Scientist: The target is a DUF262 domain-containing protein from the Terrabacteria group, or possibly one domain of it: MSEKRALTLNRFSNNITVSEFYENETLGKYNYDVKYQRRSDAWSIDKQAFLIDSIMKNYPIPPIFLHAKVDSETGKTVYDVIDGKQRLTSIIKFINDEIELPENFGDDEFGSEELNGLKFSEIDKSSVYKKNFWKYTISIEYVDTEDEEIVN

The starting minibinder is: MKIELTLEEQIAARVVFFNAAAAIKAGVEDADDPPLGDTSDEILDLAKEAAGLGEDATAKDVFNKVMSDPELSSLVLTDEEVELYKKYQ

The predicted pose of the binder on its target:
């Protein structure tokens, strides 16, 4: 009985850009090793590329779910990634030239054949696709509980 | 009849609901492996349990159950979200 109760989630949503996400990533703000992590279901290279394809074409993706934790001594905020680890890490891999755009990127009316199979660094700096990638908005759902670490 | 869910169950149901909704909007038949989602097996299992569904249920079954059960939807979604997603039933 005490382990189950009806709760209204304190949900807060905010959109951040890929650029803001990457800046936070470089500052070490995301913890991907949490209790809700996937066991062995890493994404295939094709699925990672499909995510990047969708972002470059401005298609919606599901929200990323984060739990914000504030260090009581420093005031530093870090985020446990509850859902969306593979999506976020795929973005990082693309920026780091570890994955390529699909060979069929240009087969869609929102794509361009000249980007087929390219890595991030190979895309011209003036490309509208590179600008759109950085400004793409990621939907974030912040999950907040008053007693998470204590109630556990 | 009142449904009681743990916080983890509410979160899991919400996560699976939105990933399944994305798969439905994309026309993907296998909502458990949506092209744009990456929900863990643990979260999927919790969501199915929260929805009162069996082990063989899919993420799409979770979506449908949340949309068809007003008490469950009031725990998992806002009123605005319920109205928004009626068009995908």
């Amino acid at each position: 009985m005490s382990e189950k109760r009806a709760l209204t989630l304190n949900r807060f949503s905010n959109n951040i850009t890929v650029s803001e996400f990457y800046e936070n990533e470089t500052l070490g703000k995301y913890n991907y090793d949490v209790k809700y992590q996937r066991r062995s279901d890493a994404w295939s290279i094709d699925k990672q590329a499909f995510l990047i394809d969708s972002i470059m074409k401005n298609y919606p993706i599901p929200p990323i779910f984060l739990h914000a934790k504030v260090d009581s001594e420093t005031g530093k905020t870090v985020y446990d990634v509850i859902d969306g680890k593979q999506r976020l890490t795929s973005i990082i891999k693309f920026i780091n030239d570890e994955i390529e755009l699909p060979e069929n990127f240009g087969d869609d009316e929102f794509g361009s054949e000249e980007l087929n199979g390219l890595k991030f660094s190979e895309i011209d700096k003036s490309s509208v696709y590179k600008k759109n990638f950085w400004k793409y908005t990621i939907s974030i759902e912040y999950v907040d509980t008053e007693d998470e670490e204590i109630v556990n | 009849m009142k449904i009681e869910l743990t916080l983890e169950e509410q979160i899991a149901a919400r996560v699976v609901f939105f990933n399944a909704a994305a798969a439905i909007k994309a026309g993907v038949e296998d909502a458990d492996d949506p092209p744009l989602g990456d929900t863990s097996d643990e979260i999927l299992d919790l969501a199915k349990e929260a929805a009162g569904l069996g082990e063989d249920a899919t993420a799409k079954d979770v979506f449908n159950k949340v949309m068809s059960d007003p008490e469950l939807s009031s725990l998992v979604l806002t009123d605005e979200e319920v109205e928004l997603y009626k068009k995908y039933q």

Colleague: All structures and binding effects here are computed, not measured.

Scientist: What does Leu7Lys/Ala22Phe do? Binder Leu7 touches target Leu7 and Thr145, and Ala22 touches target Pro62.

Colleague: It brings a large predicted gain and becomes the parent sequence. Phe22 spreads across target Pro60, Ile61 and Pro62, probably burying more hydrophobic surface. Lys7 only grazes the target, near acidic Asp144, Glu146 and Asp147, which may suit its charge. This step cannot separate their contributions.

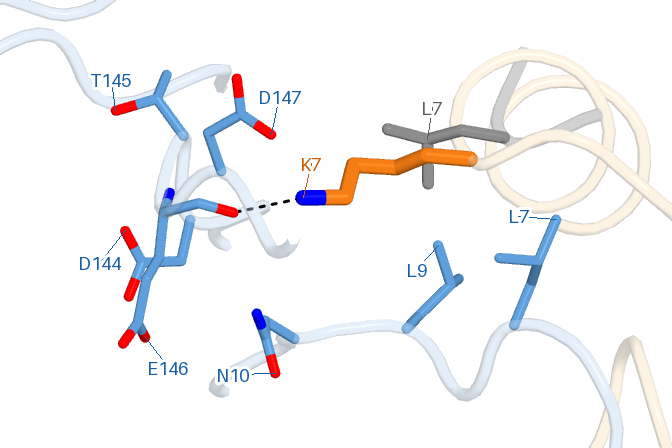
Leu7Lys near target Leu7 and Asp144 to Asp147, with the old side chain gray, the new one orange and target residues blue. Dashes in these pictures mark polar contacts in a single prediction; the text goes by what most predictions agree on, which may be fewer bonds.

Scientist: And Val15Lys/Leu75Met? Val15 rests against target Phe65 and Asp83, while Leu75 brushes target Arg5 and Ala6.

Colleague: That ranks far worse, with no reliable binding arrangement predicted. A long, charged lysine may not fit valine's space, though either mutation could be responsible.

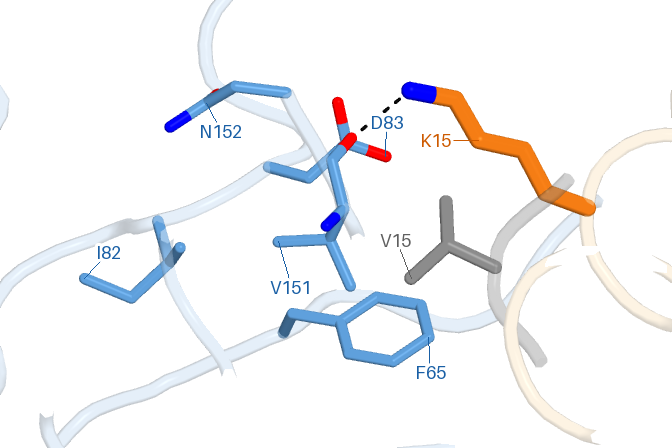
Val15Lys with target Phe65, Ile82 and Asp83.

Scientist: What about Val15Leu alone, at the same contact with target Phe65 and Asp83?

Colleague: Predicted binding is sharply reduced, and again the placement is uncertain. Leucine is hydrophobic too, so size or shape seems to be the constraint.

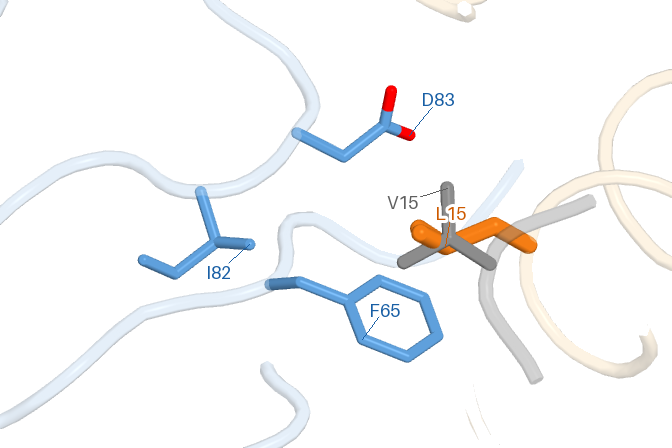
Val15Leu with target Phe65, Ile82 and Asp83.

Scientist: How does Pro35Leu fare? That loop proline lightly touches target Lys47 and Pro62.

Colleague: It ranks worse. Leu35 makes no consistent target contact, and proline's rigid ring may have helped shape the loop.

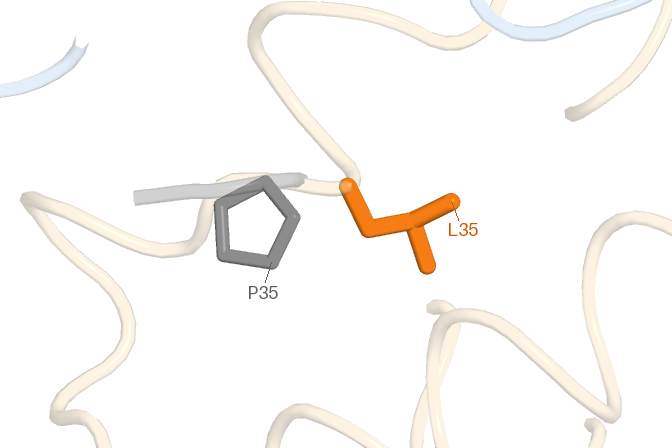
Pro35Leu, with the old binder overlaid on the new pose and no target residue close enough to draw.

Scientist: Next is Phe22Arg/Leu77Ile. Phe22 covers target Pro60, Ile61 and Pro62, and Leu77 has no lasting contact.

Colleague: The predicted loss is large, and no dependable complex emerges. I suspect the charge placed on a hydrophobic patch, although Ile77 could contribute.

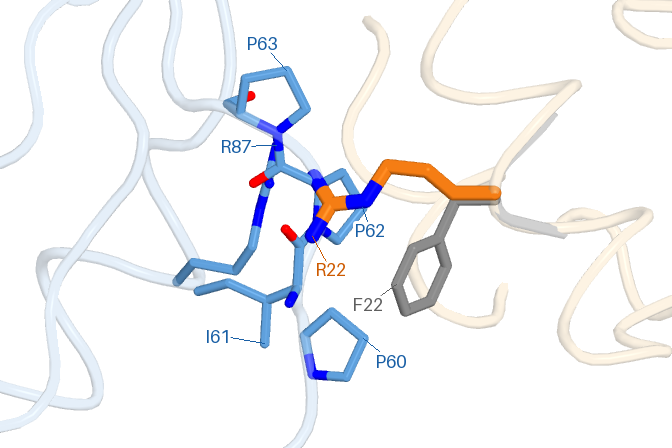
Phe22Arg overlaid on the earlier pose, with target Pro60 to Pro63 and Arg87.

Scientist: What happens with Phe18Met, where the ring lies against target Pro63?

Colleague: It is predicted to boost binding and joins the parent sequence. Met18 meets target Phe65 instead, perhaps because a flexible hydrophobic chain settles there more easily than a rigid ring.

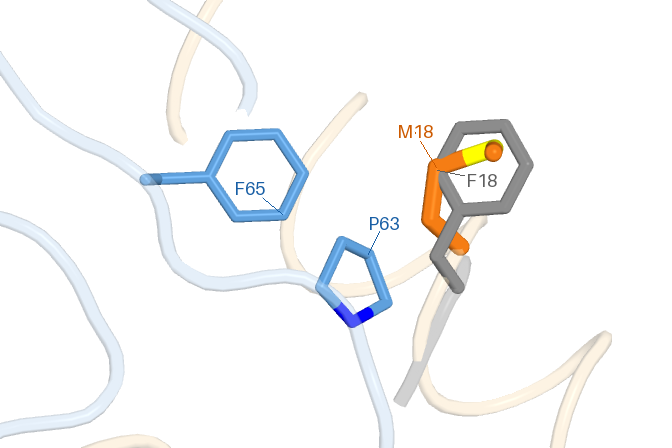
Phe18Met with target Pro63 and Phe65.

Scientist: And Glu8Ser/Glu81Tyr? Glu8 leans on target Tyr36, and Glu81 forms a salt bridge with target Arg11.

Colleague: This is expected to be a much weaker binder. It shifts on the target, with Ser8 touching target Ile150 and Tyr81 finding no stable partner. Losing either original contact might explain it.

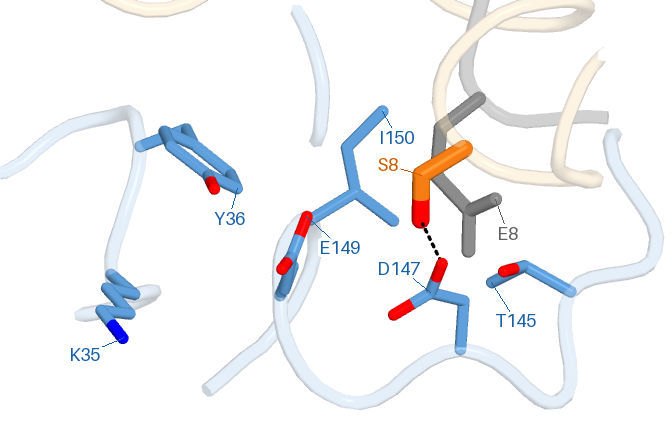
Glu8Ser with target Lys35, Tyr36 and Ile150.

Scientist: Consider Gln10Trp/Leu75Met. Gln10 skims target Leu7, Thr8 and Leu9, and Leu75 contacts target Leu7.

Colleague: Predicted binding is essentially unchanged, so the parent sequence stays. Trp10 sits against target Leu7 and Leu9, while Met75 only brushes Thr8 and Leu9, so the effects may cancel. Met75 looks tolerable here, pointing toward Lys15 as the earlier problem.

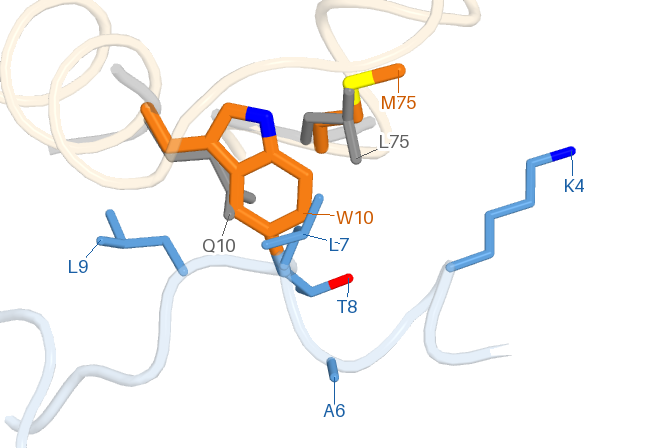
Gln10Trp/Leu75Met with target Lys4 and Ala6 to Leu9.

Scientist: What of Gly37Val/Asp41Glu? Gly37 lies loosely by target Trp43, Lys47 and Pro62, and binder Asp41 has no regular partner.

Colleague: The pair ranks better and is carried forward. Val37 keeps the same light contacts, while Glu41 forms a salt bridge with target Arg39, despite nearby target Asp41. Glutamate's longer reach is a plausible reason, but neither mutation is tested alone.

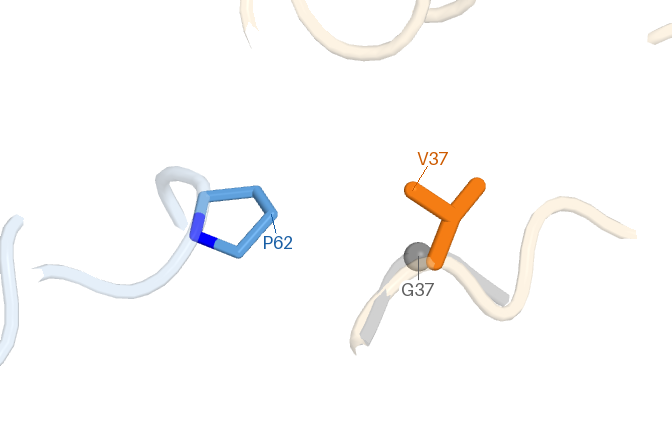
Gly37Val with target Pro62.

Scientist: Then Asp38Gly/Glu42Asn? Asp38 touches target Trp43, hydrogen-bonds to the backbone of target Lys85, Gln86 and Arg87, and pairs with Arg87's charge. Glu42 contacts target Tyr36, bonds to the backbone of Arg38 and Arg39, and forms a salt bridge with Arg39.

Colleague: That is predicted to diminish binding greatly. Gly38 hardly reaches the target, and Asn42 touches target Arg38 and bonds to Lys35's backbone. Both salt bridges and their hydrogen-bond networks disappear, which probably accounts for the loss.

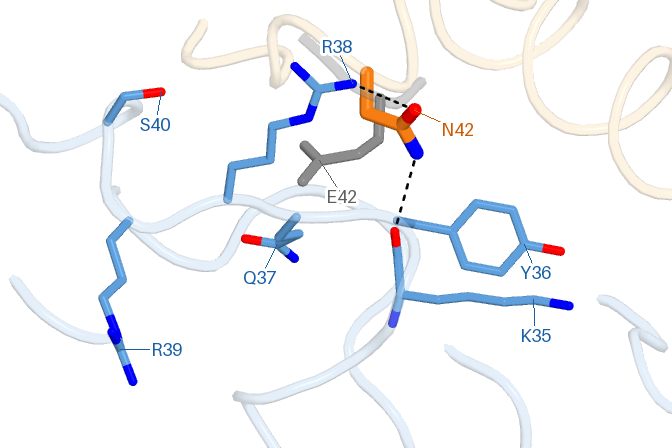
Glu42Asn with target Lys35 to Ser40.

Scientist: What about Glu41Phe/Glu42Pro? Both glutamates pair with target Arg39.

Colleague: It ranks far worse. Phe41 has no persistent contact, Pro42 just grazes target Tyr36 and Arg38, and binder Asp45 also loses its bridge to Arg39. That arginine seems to need acidic partners, though proline may also distort the helix.

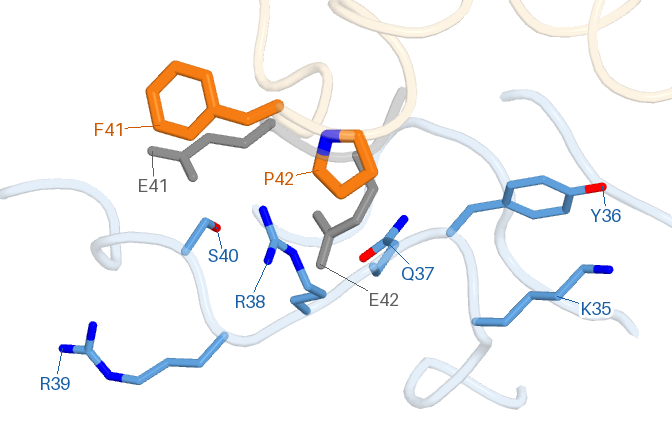
Glu41Phe/Glu42Pro with target Lys35 to Ser40.

Scientist: And the reversion Lys7Leu? Lys7 brushes target Leu9, Asp144, Thr145 and Glu146.

Colleague: Predicted binding is reduced, even though Leu7 sits more firmly on target Asp144 and Thr145. This acidic loop apparently prefers a positive charge, suggesting that lysine contributed in the first step.

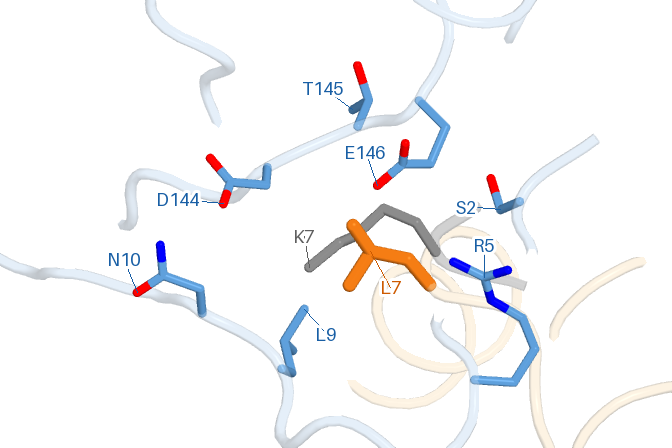
Lys7Leu with target Leu9, Asp144, Thr145 and Glu146.

Scientist: How about Pro34Asp? Pro34 makes only light contact with target Lys47.

Colleague: That gives a predicted loss. Asp34 still only grazes the lysine, and binder Asp33 loses its salt bridge to it. Replacing proline may loosen the loop that positions Asp33.

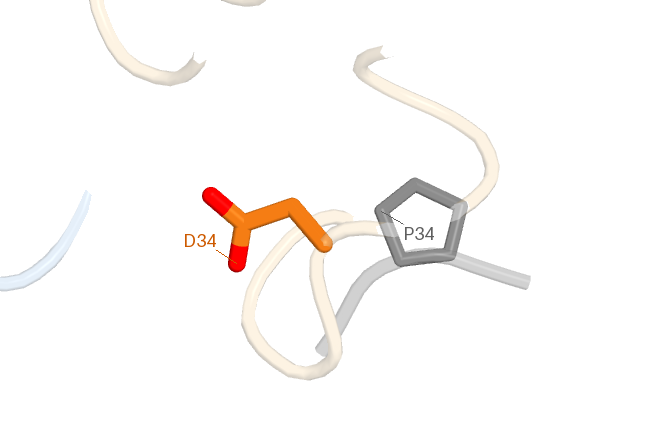
Pro34Asp, with no target residue close enough to draw.

Scientist: What does Arg14Tyr/Asp38Asn do? Arg14 touches target Leu9 and like-charged Arg11, and pairs with Glu141. Asp38 binds the target's Lys85 to Arg87 stretch.

Colleague: It is expected to be a weaker binder. Tyr14 adds contacts with target Phe65 and Val143 and hydrogen-bonds to Arg11 and Glu141, but Asn38 retains only target Trp43. Losing the aspartate's network may outweigh anything tyrosine offers, though the effects are not separated.

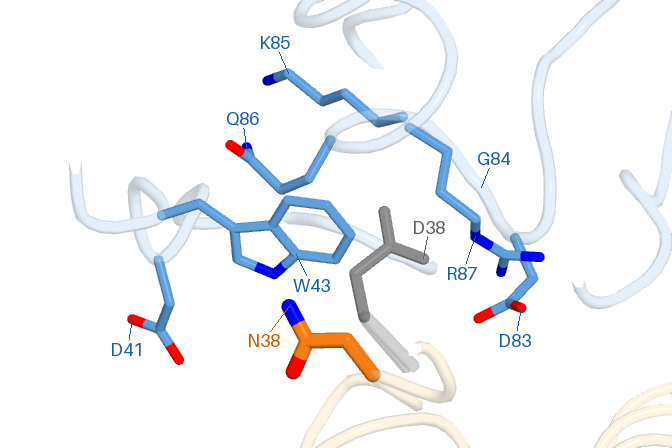
Asp38Asn with target Trp43 and Asp83 to Arg87.

Scientist: And Glu4Asp/Thr6Trp? Glu4 touches target Lys4, while Thr6 has no consistent contact.

Colleague: It ranks about the same and is not kept. Neither new residue steadily engages the target, so these positions probably matter little.

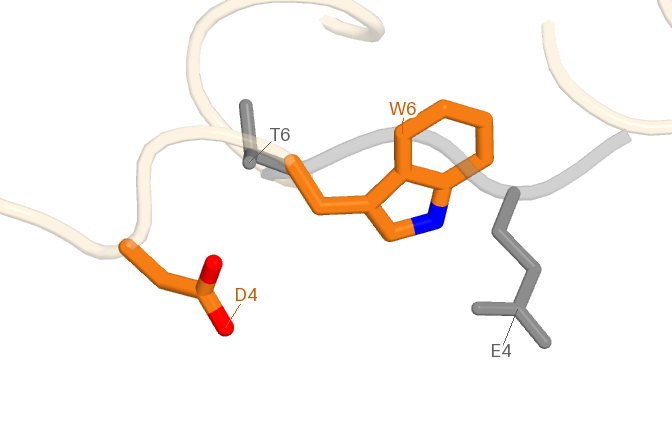
Glu4Asp/Thr6Trp, with the old binder overlaid on the new pose and no target residue close enough to draw.

Scientist: Which design is best overall?

Colleague: The one carrying Leu7Lys/Phe18Met/Ala22Phe/Gly37Val/Asp41Glu, which ranks far better than the start and has a confidently predicted interface: MKIELTKEEQIAARVVFMNAAFAIKAGVEDADDPPLVDTSEEILDLAKEAAGLGEDATAKDVFNKVMSDPELSSLVLTDEEVELYKKYQ

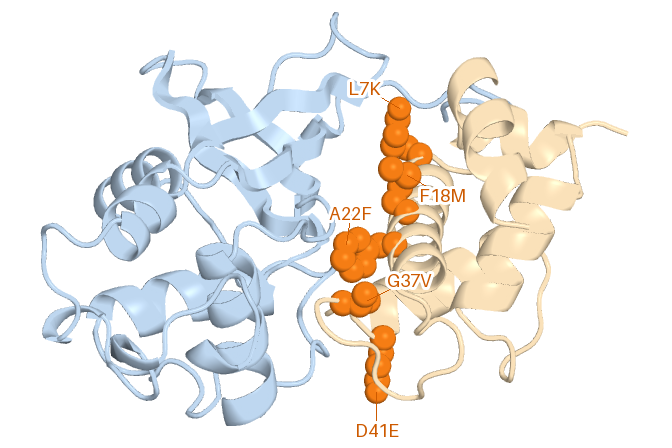
The final complex, with the target pale blue, the binder pale orange and side chains that differ from the start as orange spheres.

Scientist: So what does this target want from a binder?

Colleague: The predictions favor well-fitted hydrophobic side chains on the binder's first helix: compact Val15 and flexible Met18 against target Phe65, and aromatic Phe22 over target Pro60 to Pro62. Binder Leu36 also fills a hydrophobic site by target Phe50 and Leu51, though it is never varied.

Around these, they favor complementary charges: Lys7 near the target's acidic loop, Asp38 at target Lys85 to Arg87, Glu41 and Glu42 at target Arg39, and probably Glu81 at target Arg11. Most evidence for those acids comes from paired mutations.

They argue against enlarging Val15, replacing Pro34 or Pro35, removing those acids and, probably, putting a charge at position 22. Extra contact alone does not guarantee a predicted gain.